The target was a conjugal transfer protein from Ligilactobacillus aviarius, or possibly one domain of it: MLNNQSRKKGGYSLECTQKYVNPTGIFTYCGVMPEPVREYVDGKYTDRILANKVYVMQDTPDSKQNPICVKVLQPNLQELQFGQKLTFDNLLACEFFSGNRKDVYFKADNLHLKEAK

The starting binder was an antibody Fv: VH: DVQLQESGPSLVKPSQTLSLTCSVTGDSISSRAWSWIRKFPGNRLEYMGYVSYSGSTSYNPSLKSRISITRDTSKNQYYLDLNSVTTEDTATYYCANGYLEYWGQGTLVTVSA VL: DIVLTQSPATLSVTPGNSVSLSCRASQSIVFFLHWYQQKSHESPRLLIKYASKRESGIPSRFRGRGRGTRFRLSINSVETEDFGMYFCQQVMGGTTTFGGGTKLEIK

Predicted starting complex, target first:
């Protein structure tokens, strides 16, 4: 299954995104501590933070929705509170196939708190 | 390899401040969140709080008025201060990264008159 | 607060047999549950993240599953090094909490 095709193509697209989420929809922060994405140079991680991974759920009544992990390209992420509603700028997904697994990756330029001032 | 080591007093008197240091090697403390966890007699674990990579803190509400977690990036250390201790604060204290993947060995702190 | 109830409190098993440990949450935590092992005189060791994702270096005989409020850790063909305490942890709520633990001991 996975071979050179997965390495050649895997770009983010709105079409891919819409398979999984409403990219302009409202999401709920899951309370899971954001994970910083560090710069990787010459085989080593530096102390520079490029992004933060944030777990969110779509704001729907169906509690069986799977949370998604969104790489938000904000090095200095604002403080988040469990259950807080938020939206994303330019939320996009791509699919990556590895063996029998399909992994879906999400990124966004920014997040906004629905109650932000 | 990331390694963590707790240090500080093993005995603290009631009403004093419990102060512990976690020394981190193998990674920069400014690149991760760092946590304190304690284990009471009887095997109950309690998450105490963390300091994020940006320096922001989050504390267990049950400890909020008494706890402070700080860091010194130049020494690659972070600290726990727990004010106004009682005998109920007797526990083994662990430092760990924010995702609890790496733990220190733990240090027993006894609060006794 | 989200309460995690682990059962049984103690589980006695002969090496080579399989066991299943239970963790129940007082409200849905979706899959935001981790499993830890703690042997005597050691620090806790992370086994499973997010209900089912084994950490690097954890033997495949450890399997996690569950979603919502009911979670299980299975250990196929228990080995002598597996005896000790097992804790679940929820990481979704405003304050992360741990279960009370299950002691796995030799029968």
């Amino acid at each position: 299954m996975l071979n050179n095709q997965s390495r050649k193509k895997g770009g983010y697209s709105l079409e891919c995104t819409q398979k999984y989420v409403n990219p302009t929809g409202i999401f709920t922060y899951c309370g899971v501590m954001p994970e910083p994405v560090r710069e990787y140079v010459d085989g080593k991680y530096t102390d520079r933070i490029l992004a933060n991974k944030v777990y969110v759920m779509q704001d729907t009544p169906d509690s069986k929705q799977n949370p998604i992990c969104v790489k938000v390209l904000q090095p200095n992420l604002q403080e988040l509170q469990f259950g807080q509603k938020l939206t994303f700028d330019n939320l996009l997904a791509c699919e990556f196939f590895s063996g029998n697994r399909k992994d879906v990756y999400f990124k966004a330029d920014n997040l906004h708190l629905k109650e932000a001032k | 390899d990331v390694q963590l080591q707790e240090s500080g007093p093993s005995l603290v008197k009631p009403s004093q401040t419990l102060s512990l240091t976690c020394s981190v090697t193998g990674d920069s403390i400014s690149s991760r969140a760092w946590s304190w966890i304690r284990k009471f007699p009887g095997n109950r674990l309690e998450y105490m709080g963390y300091v994020s990579y940006s320096g922001s803190t989050s504390y267990n509400p049950s400890l909020k008025s008494r706890i402070s977690i700080t860091r010194d990036t130049s020494k690659n250390q972070y600290y726990l201060d727990l004010n106004s201790v009682t005998t109920e604060d007797t526990a083994t204290y662990y430092c760990a990264n924010g995702y609890l993947e790496y733990w220190g060995q733990g240090t027993l702190v006894t609060v006794s008159a | 607060d989200i309460v995690l109830t682990q059962s049984p409190a103690t589980l006695s098993v002969t090496p080579g047999n399989s066991v299943s440990l239970s963790c129940r949450a007082s409200q849905s935590i979706v899959f935001f549950l981790h499993w830890y092992q703690q042997k005597s005189h050691e620090s806790p060791r992370l086994l499973i993240k997010y209900a089912s994702k084994r950490e690097s270096g954890i033997p495949s005989r450890f399997r996690g599953r569950g979603r919502g409020t009911r979670f299980r850790l299975s250990i196929n063909s228990v080995e002598t090094e597996d005896f000790g305490m097992y804790f679940c942890q929820q990481v979704m709520g405003g304050t992360t909490t741990f279960g009370g633990g299950t002691k796995l001991e030799i029968k």

Binder residues carry the prefix H: (heavy chain) or L: (light chain), target residues carry none, and numbering is sequential along each chain. The heavy chain covered Met33 to Pro36 and the positively charged Arg38, while the light chain lay on a largely hydrophobic surface including Val32, Tyr55 and Pro67. All structures and effects here were predicted computationally, and real binding may differ.

Trial 1 made H:Gly98→Phe in CDR-H3, where the glycine grazed Met33. This was expected to hurt badly. The variant could not be placed reliably on the target, probably because the loop needed glycine's small size or backbone flexibility.

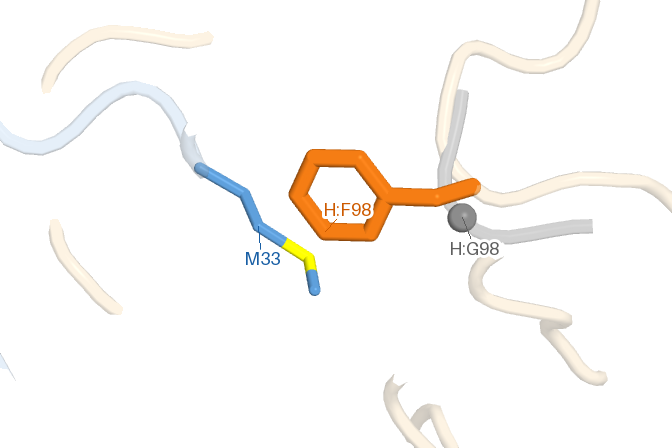
H:Gly98→Phe beside Met33, with the old side chain gray, the new one orange and the target blue. In every panel, a dashed line is a polar contact in that particular model; the text counts only contacts that most of the models share.

Trial 2 returned to the start for L:Met92→Glu + L:Gly93→Tyr in CDR-L3. The methionine rested on Phe82, and the glycine brushed Gly31 and Phe82. The pair was expected to hurt severely, and no dependable complex emerged. Either charge beside an aromatic ring or added bulk could have been responsible.

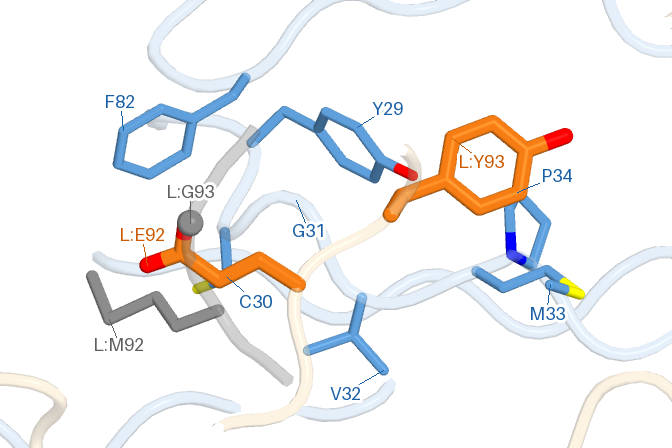
L:Met92→Glu + L:Gly93→Tyr, overlaid on the earlier pose near Tyr29 to Pro34 and Phe82.

Trial 3 tried L:Val30→Tyr + L:Phe31→Tyr at CDR-L1 positions that both touched Pro67. Expected to help, this variant became the current lead. L:Tyr30 now also reached Met57, and L:Tyr31 added a hydrogen bond to the Pro67 backbone. Longer reach and a new hydroxyl may each have contributed.

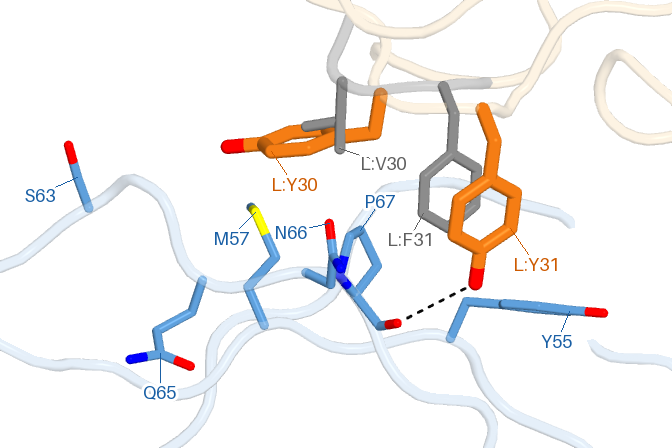
L:Val30→Tyr + L:Phe31→Tyr near Tyr55, Met57, Asn66 and Pro67.

Trial 4 introduced L:Phe32→Leu + L:Tyr50→Met. The phenylalanine contacted Cys30, Val32, Tyr55 and Pro67, while the CDR-L2 tyrosine lay against Tyr55 and hydrogen-bonded to Glu35. The combination was expected to help and was kept. L:Leu32 retained Val32 and Pro67, L:Met50 retained Tyr55, and L:Tyr31 gained Asn66. Slimmer hydrophobic side chains perhaps fitted better despite touching less.

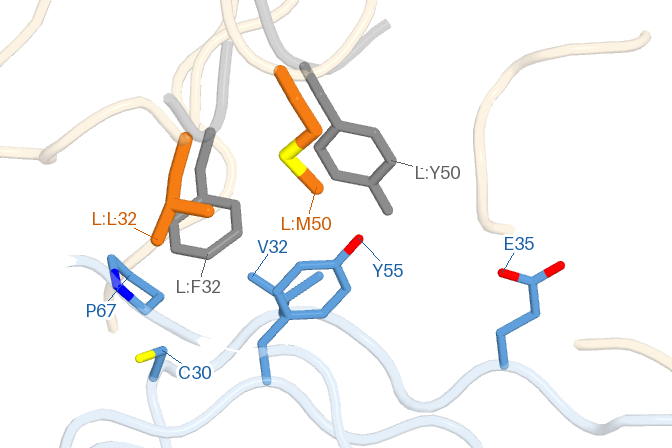
L:Phe32→Leu + L:Tyr50→Met among Cys30, Val32, Glu35, Tyr55 and Pro67.

In trial 5, H:Ser31→Asp + L:Tyr30→Leu replaced a CDR-H1 serine touching Arg38 and the tyrosine spanning Met57 and Pro67. The substitutions were expected to hurt greatly and were dropped. Although aspartate could in principle pair with arginine, no reliable pose was found, leaving the cause unclear.

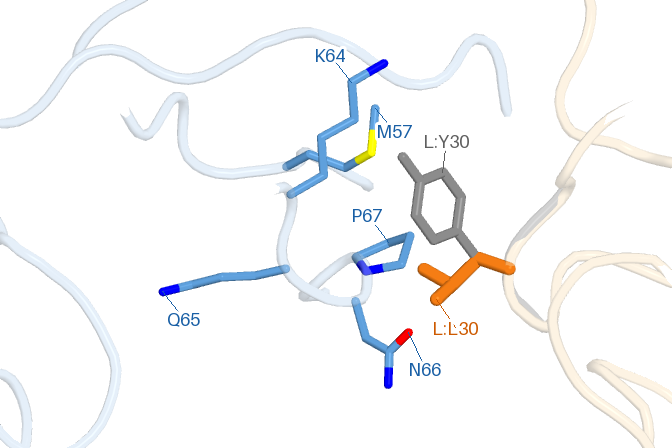
L:Tyr30→Leu, overlaid on the earlier pose near Met57, Asn66 and Pro67.

Trial 6 tested H:Asp27→Tyr in CDR-H1, where the aspartate formed a salt bridge with Arg38. Little difference was expected, so the current lead stayed. The tyrosine found no stable contact, but H:Ser31 gained a backbone hydrogen bond to Arg38 and H:Arg32 settled against that residue, possibly offsetting the lost bridge.

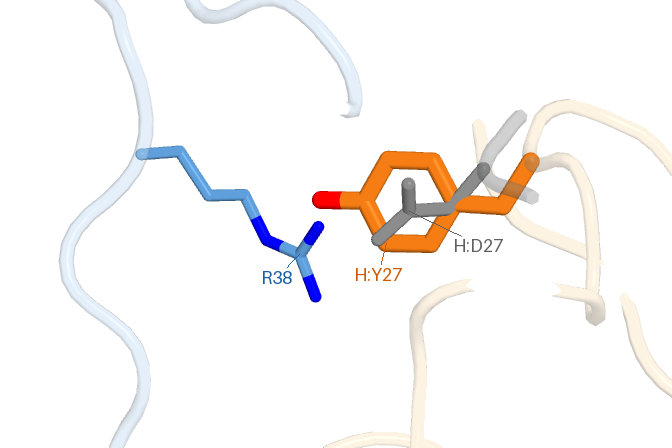
H:Asp27→Tyr beside Arg38.

Trial 7 combined H:Tyr99→Gln + L:Leu32→Arg. The CDR-H3 tyrosine lay on Met33 and Glu35 and hydrogen-bonded to the Met33 backbone; the leucine touched Val32 and Pro67. This was expected to hurt a great deal. Glutamine kept only Glu35, and arginine met Tyr55 instead of leucine's partners. Lost hydrophobic packing was a likely cause.

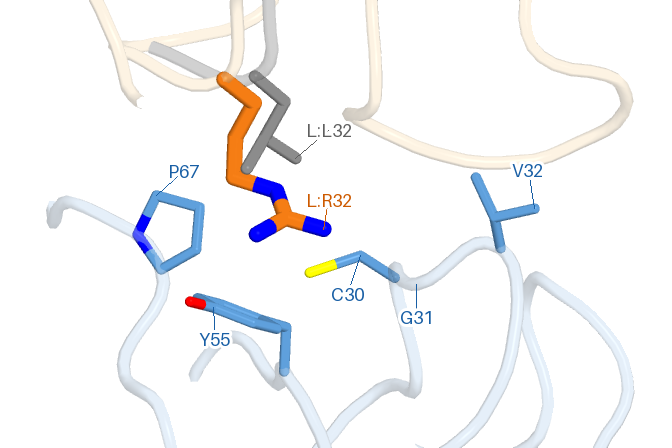
L:Leu32→Arg near Val32, Tyr55 and Pro67.

Trial 8 made H:Gly98→Phe + L:Gly93→Ile. The first glycine skimmed Met33, and the second by now shared a backbone hydrogen bond with Cys30. The pair was expected to hurt badly. Isoleucine reached Phe82, but the Cys30 bond vanished and the binder shifted, suggesting that the added bulk did not fit.

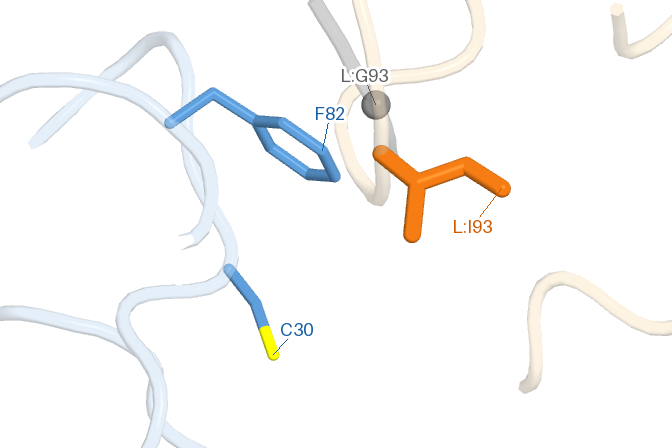
L:Gly93→Ile with Cys30 and Phe82.

Trial 9 tested H:Arg32→Glu + H:Glu101→Gln. The CDR-H1 arginine sat near the likewise positive Arg38, while the CDR-H3 glutamate had no lasting target contact. The substitutions were expected to help and joined the current lead. Neither new residue held a steady contact, though H:Tyr99 gained packing against Pro34 and Pro36. Relief of charge repulsion was a plausible reason, but neither change was tested alone.

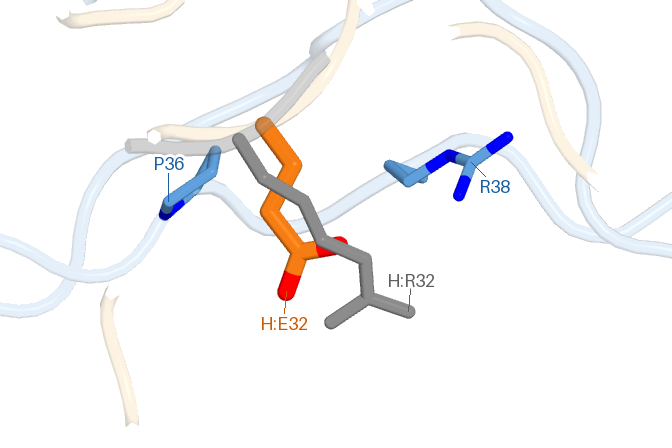
H:Arg32→Glu near Pro36 and Arg38.

Trial 10 made L:Tyr31→Met + L:Met50→Tyr. Both old residues touched Tyr55, and L:Tyr31 also met Asn66 and Pro67, hydrogen-bonding to the latter's backbone. The swap was expected to hurt. Packing partners were unchanged, but that hydrogen bond disappeared with the hydroxyl. Its loss, or the ring's return at L:50, may explain the result.

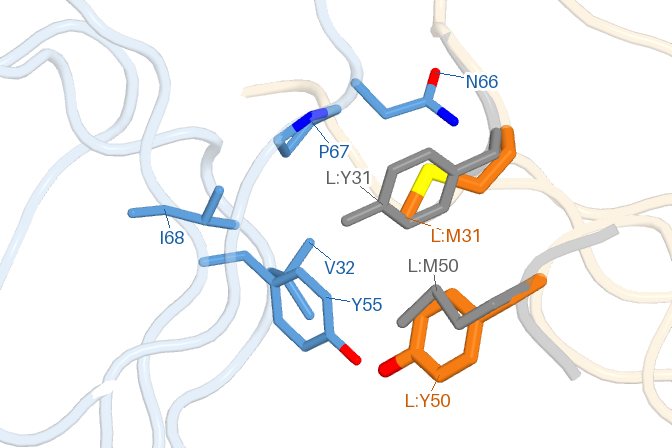
L:Tyr31→Met + L:Met50→Tyr near Tyr55, Asn66 and Pro67.

Trial 11 introduced H:Tyr53→Phe + L:Val91→Ile. The CDR-H2 tyrosine touched Pro36 and Ile49 and hydrogen-bonded to Asn52 and the Pro75 backbone; the CDR-L3 valine grazed Gly31 and Val32. Together the changes were expected to hurt. Isoleucine settled on Val32, but phenylalanine, lacking the hydroxyl, only brushed Asn52 and Pro75. The lost contacts perhaps outweighed the gain.

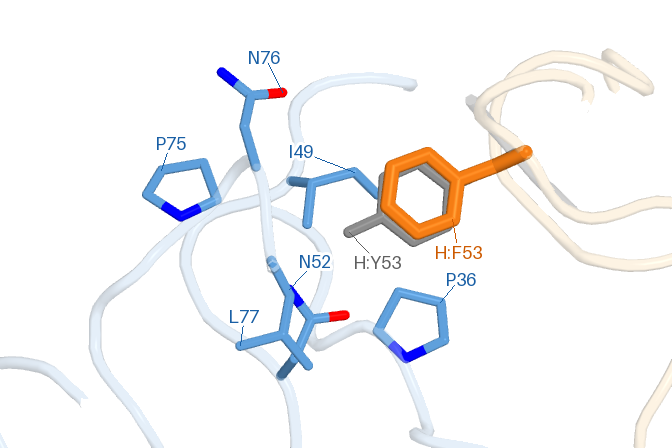
H:Tyr53→Phe among Pro36, Ile49, Asn52 and Pro75.

In trial 12, H:Asp27→Ser + H:Tyr53→Phe altered the same tyrosine and the aspartate that paired with Arg38 but lay near negative Asp47. This was expected neither to help nor to hurt, and was not kept. Serine hydrogen-bonded to Asp47, phenylalanine moved onto Leu77 and Glu79, and H:Glu32 formed a salt bridge with Arg38. These contacts may have compensated for those surrendered.

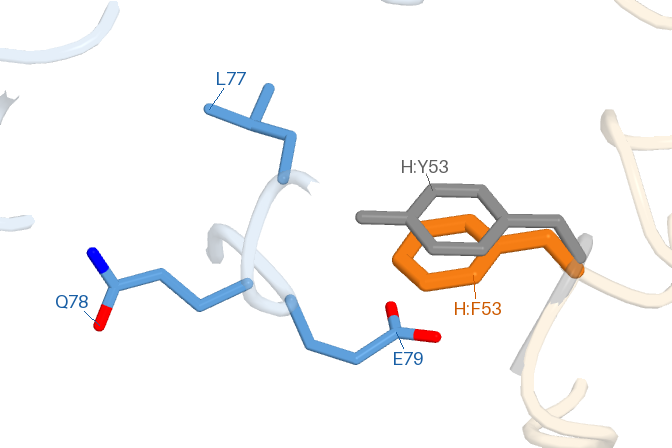
H:Tyr53→Phe near Leu77, Gln78 and Glu79, with the old binder overlaid on the new pose.

Trial 13 applied H:Gly98→Glu + L:Gly93→Tyr to the glycines bordering Met33 and bonding to Cys30, respectively. It was expected to hurt severely. The new side chains packed against Met33 and Phe82, but the Cys30 bond was lost and H:Tyr99 no longer rested on Met33 or Pro34. The new contacts apparently displaced more useful ones.

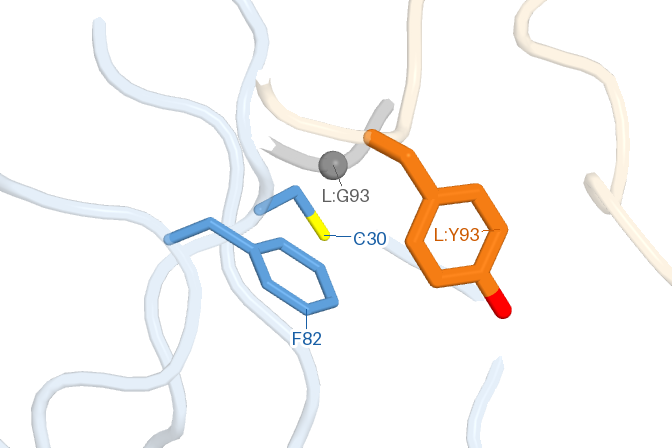
L:Gly93→Tyr with Cys30 and Phe82.

Trial 14 tried H:Tyr50→Leu + H:Gly98→Leu around Met33, which the CDR-H2 tyrosine pressed against and the glycine lightly touched. This was expected to hurt greatly, and no trustworthy pose resulted. Leucine suits methionine chemically, so shape or loop flexibility was the likelier problem.

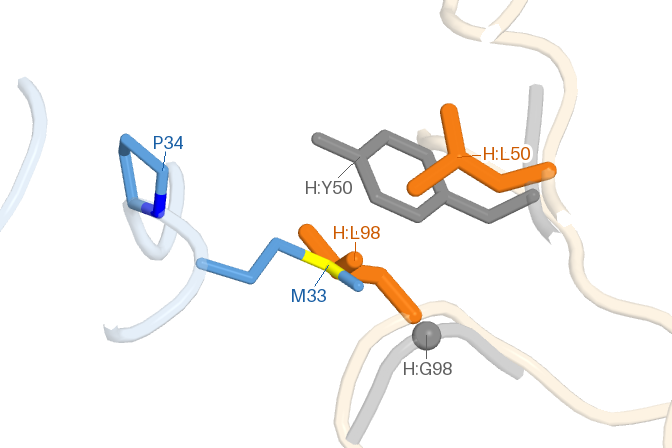
H:Tyr50→Leu + H:Gly98→Leu, overlaid on the earlier pose beside Met33 and Pro34.

Trial 15 made H:Asp27→Phe, replacing the aspartate bridged to Arg38 and close to Asp47. The substitution was expected to help and entered the current lead. The ring lay against Arg38 and Tyr45, the H:Ser28 backbone hydrogen-bonded to Asp47, and H:Glu32 took over the salt bridge. Since serine and tyrosine had also removed the charge without a net gain, the new packing probably mattered. The contacts did not explain why tyrosine failed to pack similarly.

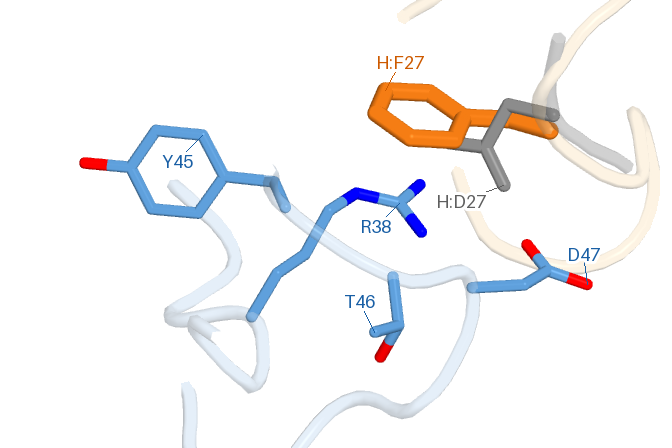
H:Asp27→Phe near Arg38, Tyr45 and Asp47, with the old binder overlaid on the new pose.

Trial 16 tested L:Tyr30→Ile + L:Gly93→Ala. The tyrosine covered Met57, Asn66 and Pro67, and the glycine bonded to the Cys30 backbone. The pair was expected to hurt. Isoleucine kept only Pro67, while alanine traded the Cys30 bond for contact with Phe82. Either loss could have been costly.

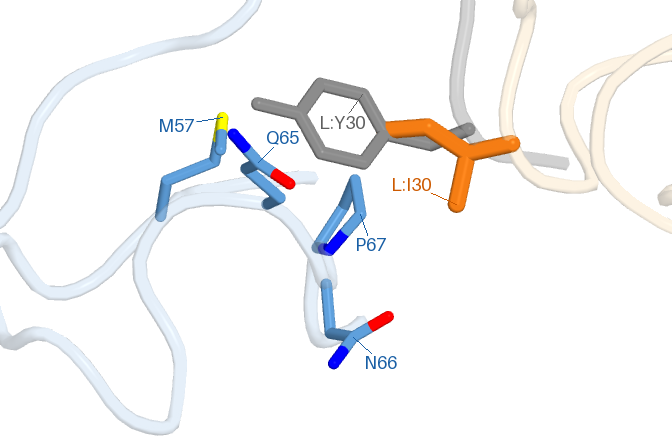
L:Tyr30→Ile near Met57, Asn66 and Pro67.

Trial 17 made L:Met50→Leu where methionine lay against Tyr55. This was expected to hurt, so methionine stayed. Leucine still touched Tyr55, but L:Tyr31 no longer did, suggesting that a branched side chain disturbed packing that flexible methionine allowed.

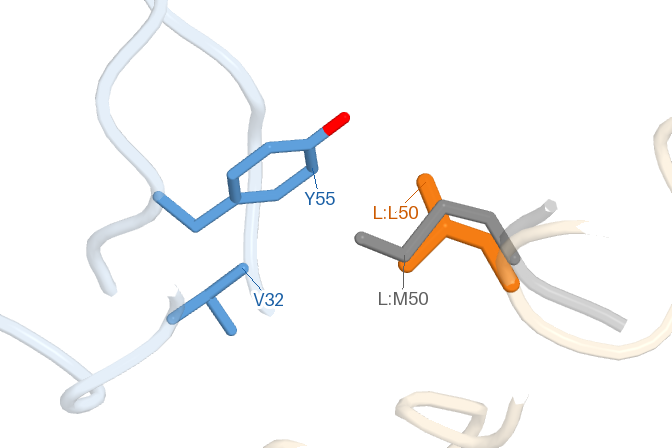
L:Met50→Leu beside Val32 and Tyr55.

The best design overall came from trial 15: VH: DVQLQESGPSLVKPSQTLSLTCSVTGFSISSEAWSWIRKFPGNRLEYMGYVSYSGSTSYNPSLKSRISITRDTSKNQYYLDLNSVTTEDTATYYCANGYLQYWGQGTLVTVSA VL: DIVLTQSPATLSVTPGNSVSLSCRASQSIYYLLHWYQQKSHESPRLLIKMASKRESGIPSRFRGRGRGTRFRLSINSVETEDFGMYFCQQVMGGTTTFGGGTKLEIK

It carried H:Asp27→Phe + H:Arg32→Glu + H:Glu101→Gln + L:Val30→Tyr + L:Phe31→Tyr + L:Phe32→Leu + L:Tyr50→Met. Together these were expected to help greatly relative to the start, and the interface was predicted with confidence.

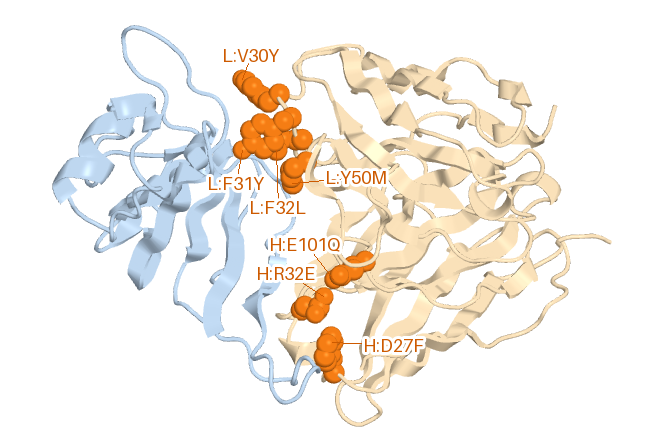
The final complex, with the target pale blue, the binder pale orange and the substituted side chains as orange spheres.

On the heavy chain, the predictions favored phenylalanine at H:27 against Arg38 and Tyr45, and an acidic rather than basic residue at H:32, tested only alongside H:Gln101. H:Tyr50 and H:Tyr99 supplied aromatic packing around Met33, while H:Ser52, H:Tyr53 and H:Ser54 hydrogen-bonded along Leu77 to Glu79. On the light chain, mostly from paired substitutions, they favored tyrosines at L:30 and L:31 around Pro67, leucine at L:32 against Val32, and methionine at L:50 against Tyr55. They argued against trading H:Tyr99 and L:Leu32 together for more polar residues, and against enlarging H:Gly98 or L:Gly93. Every variant replacing either glycine was expected to hurt, although only H:Gly98 was tested alone.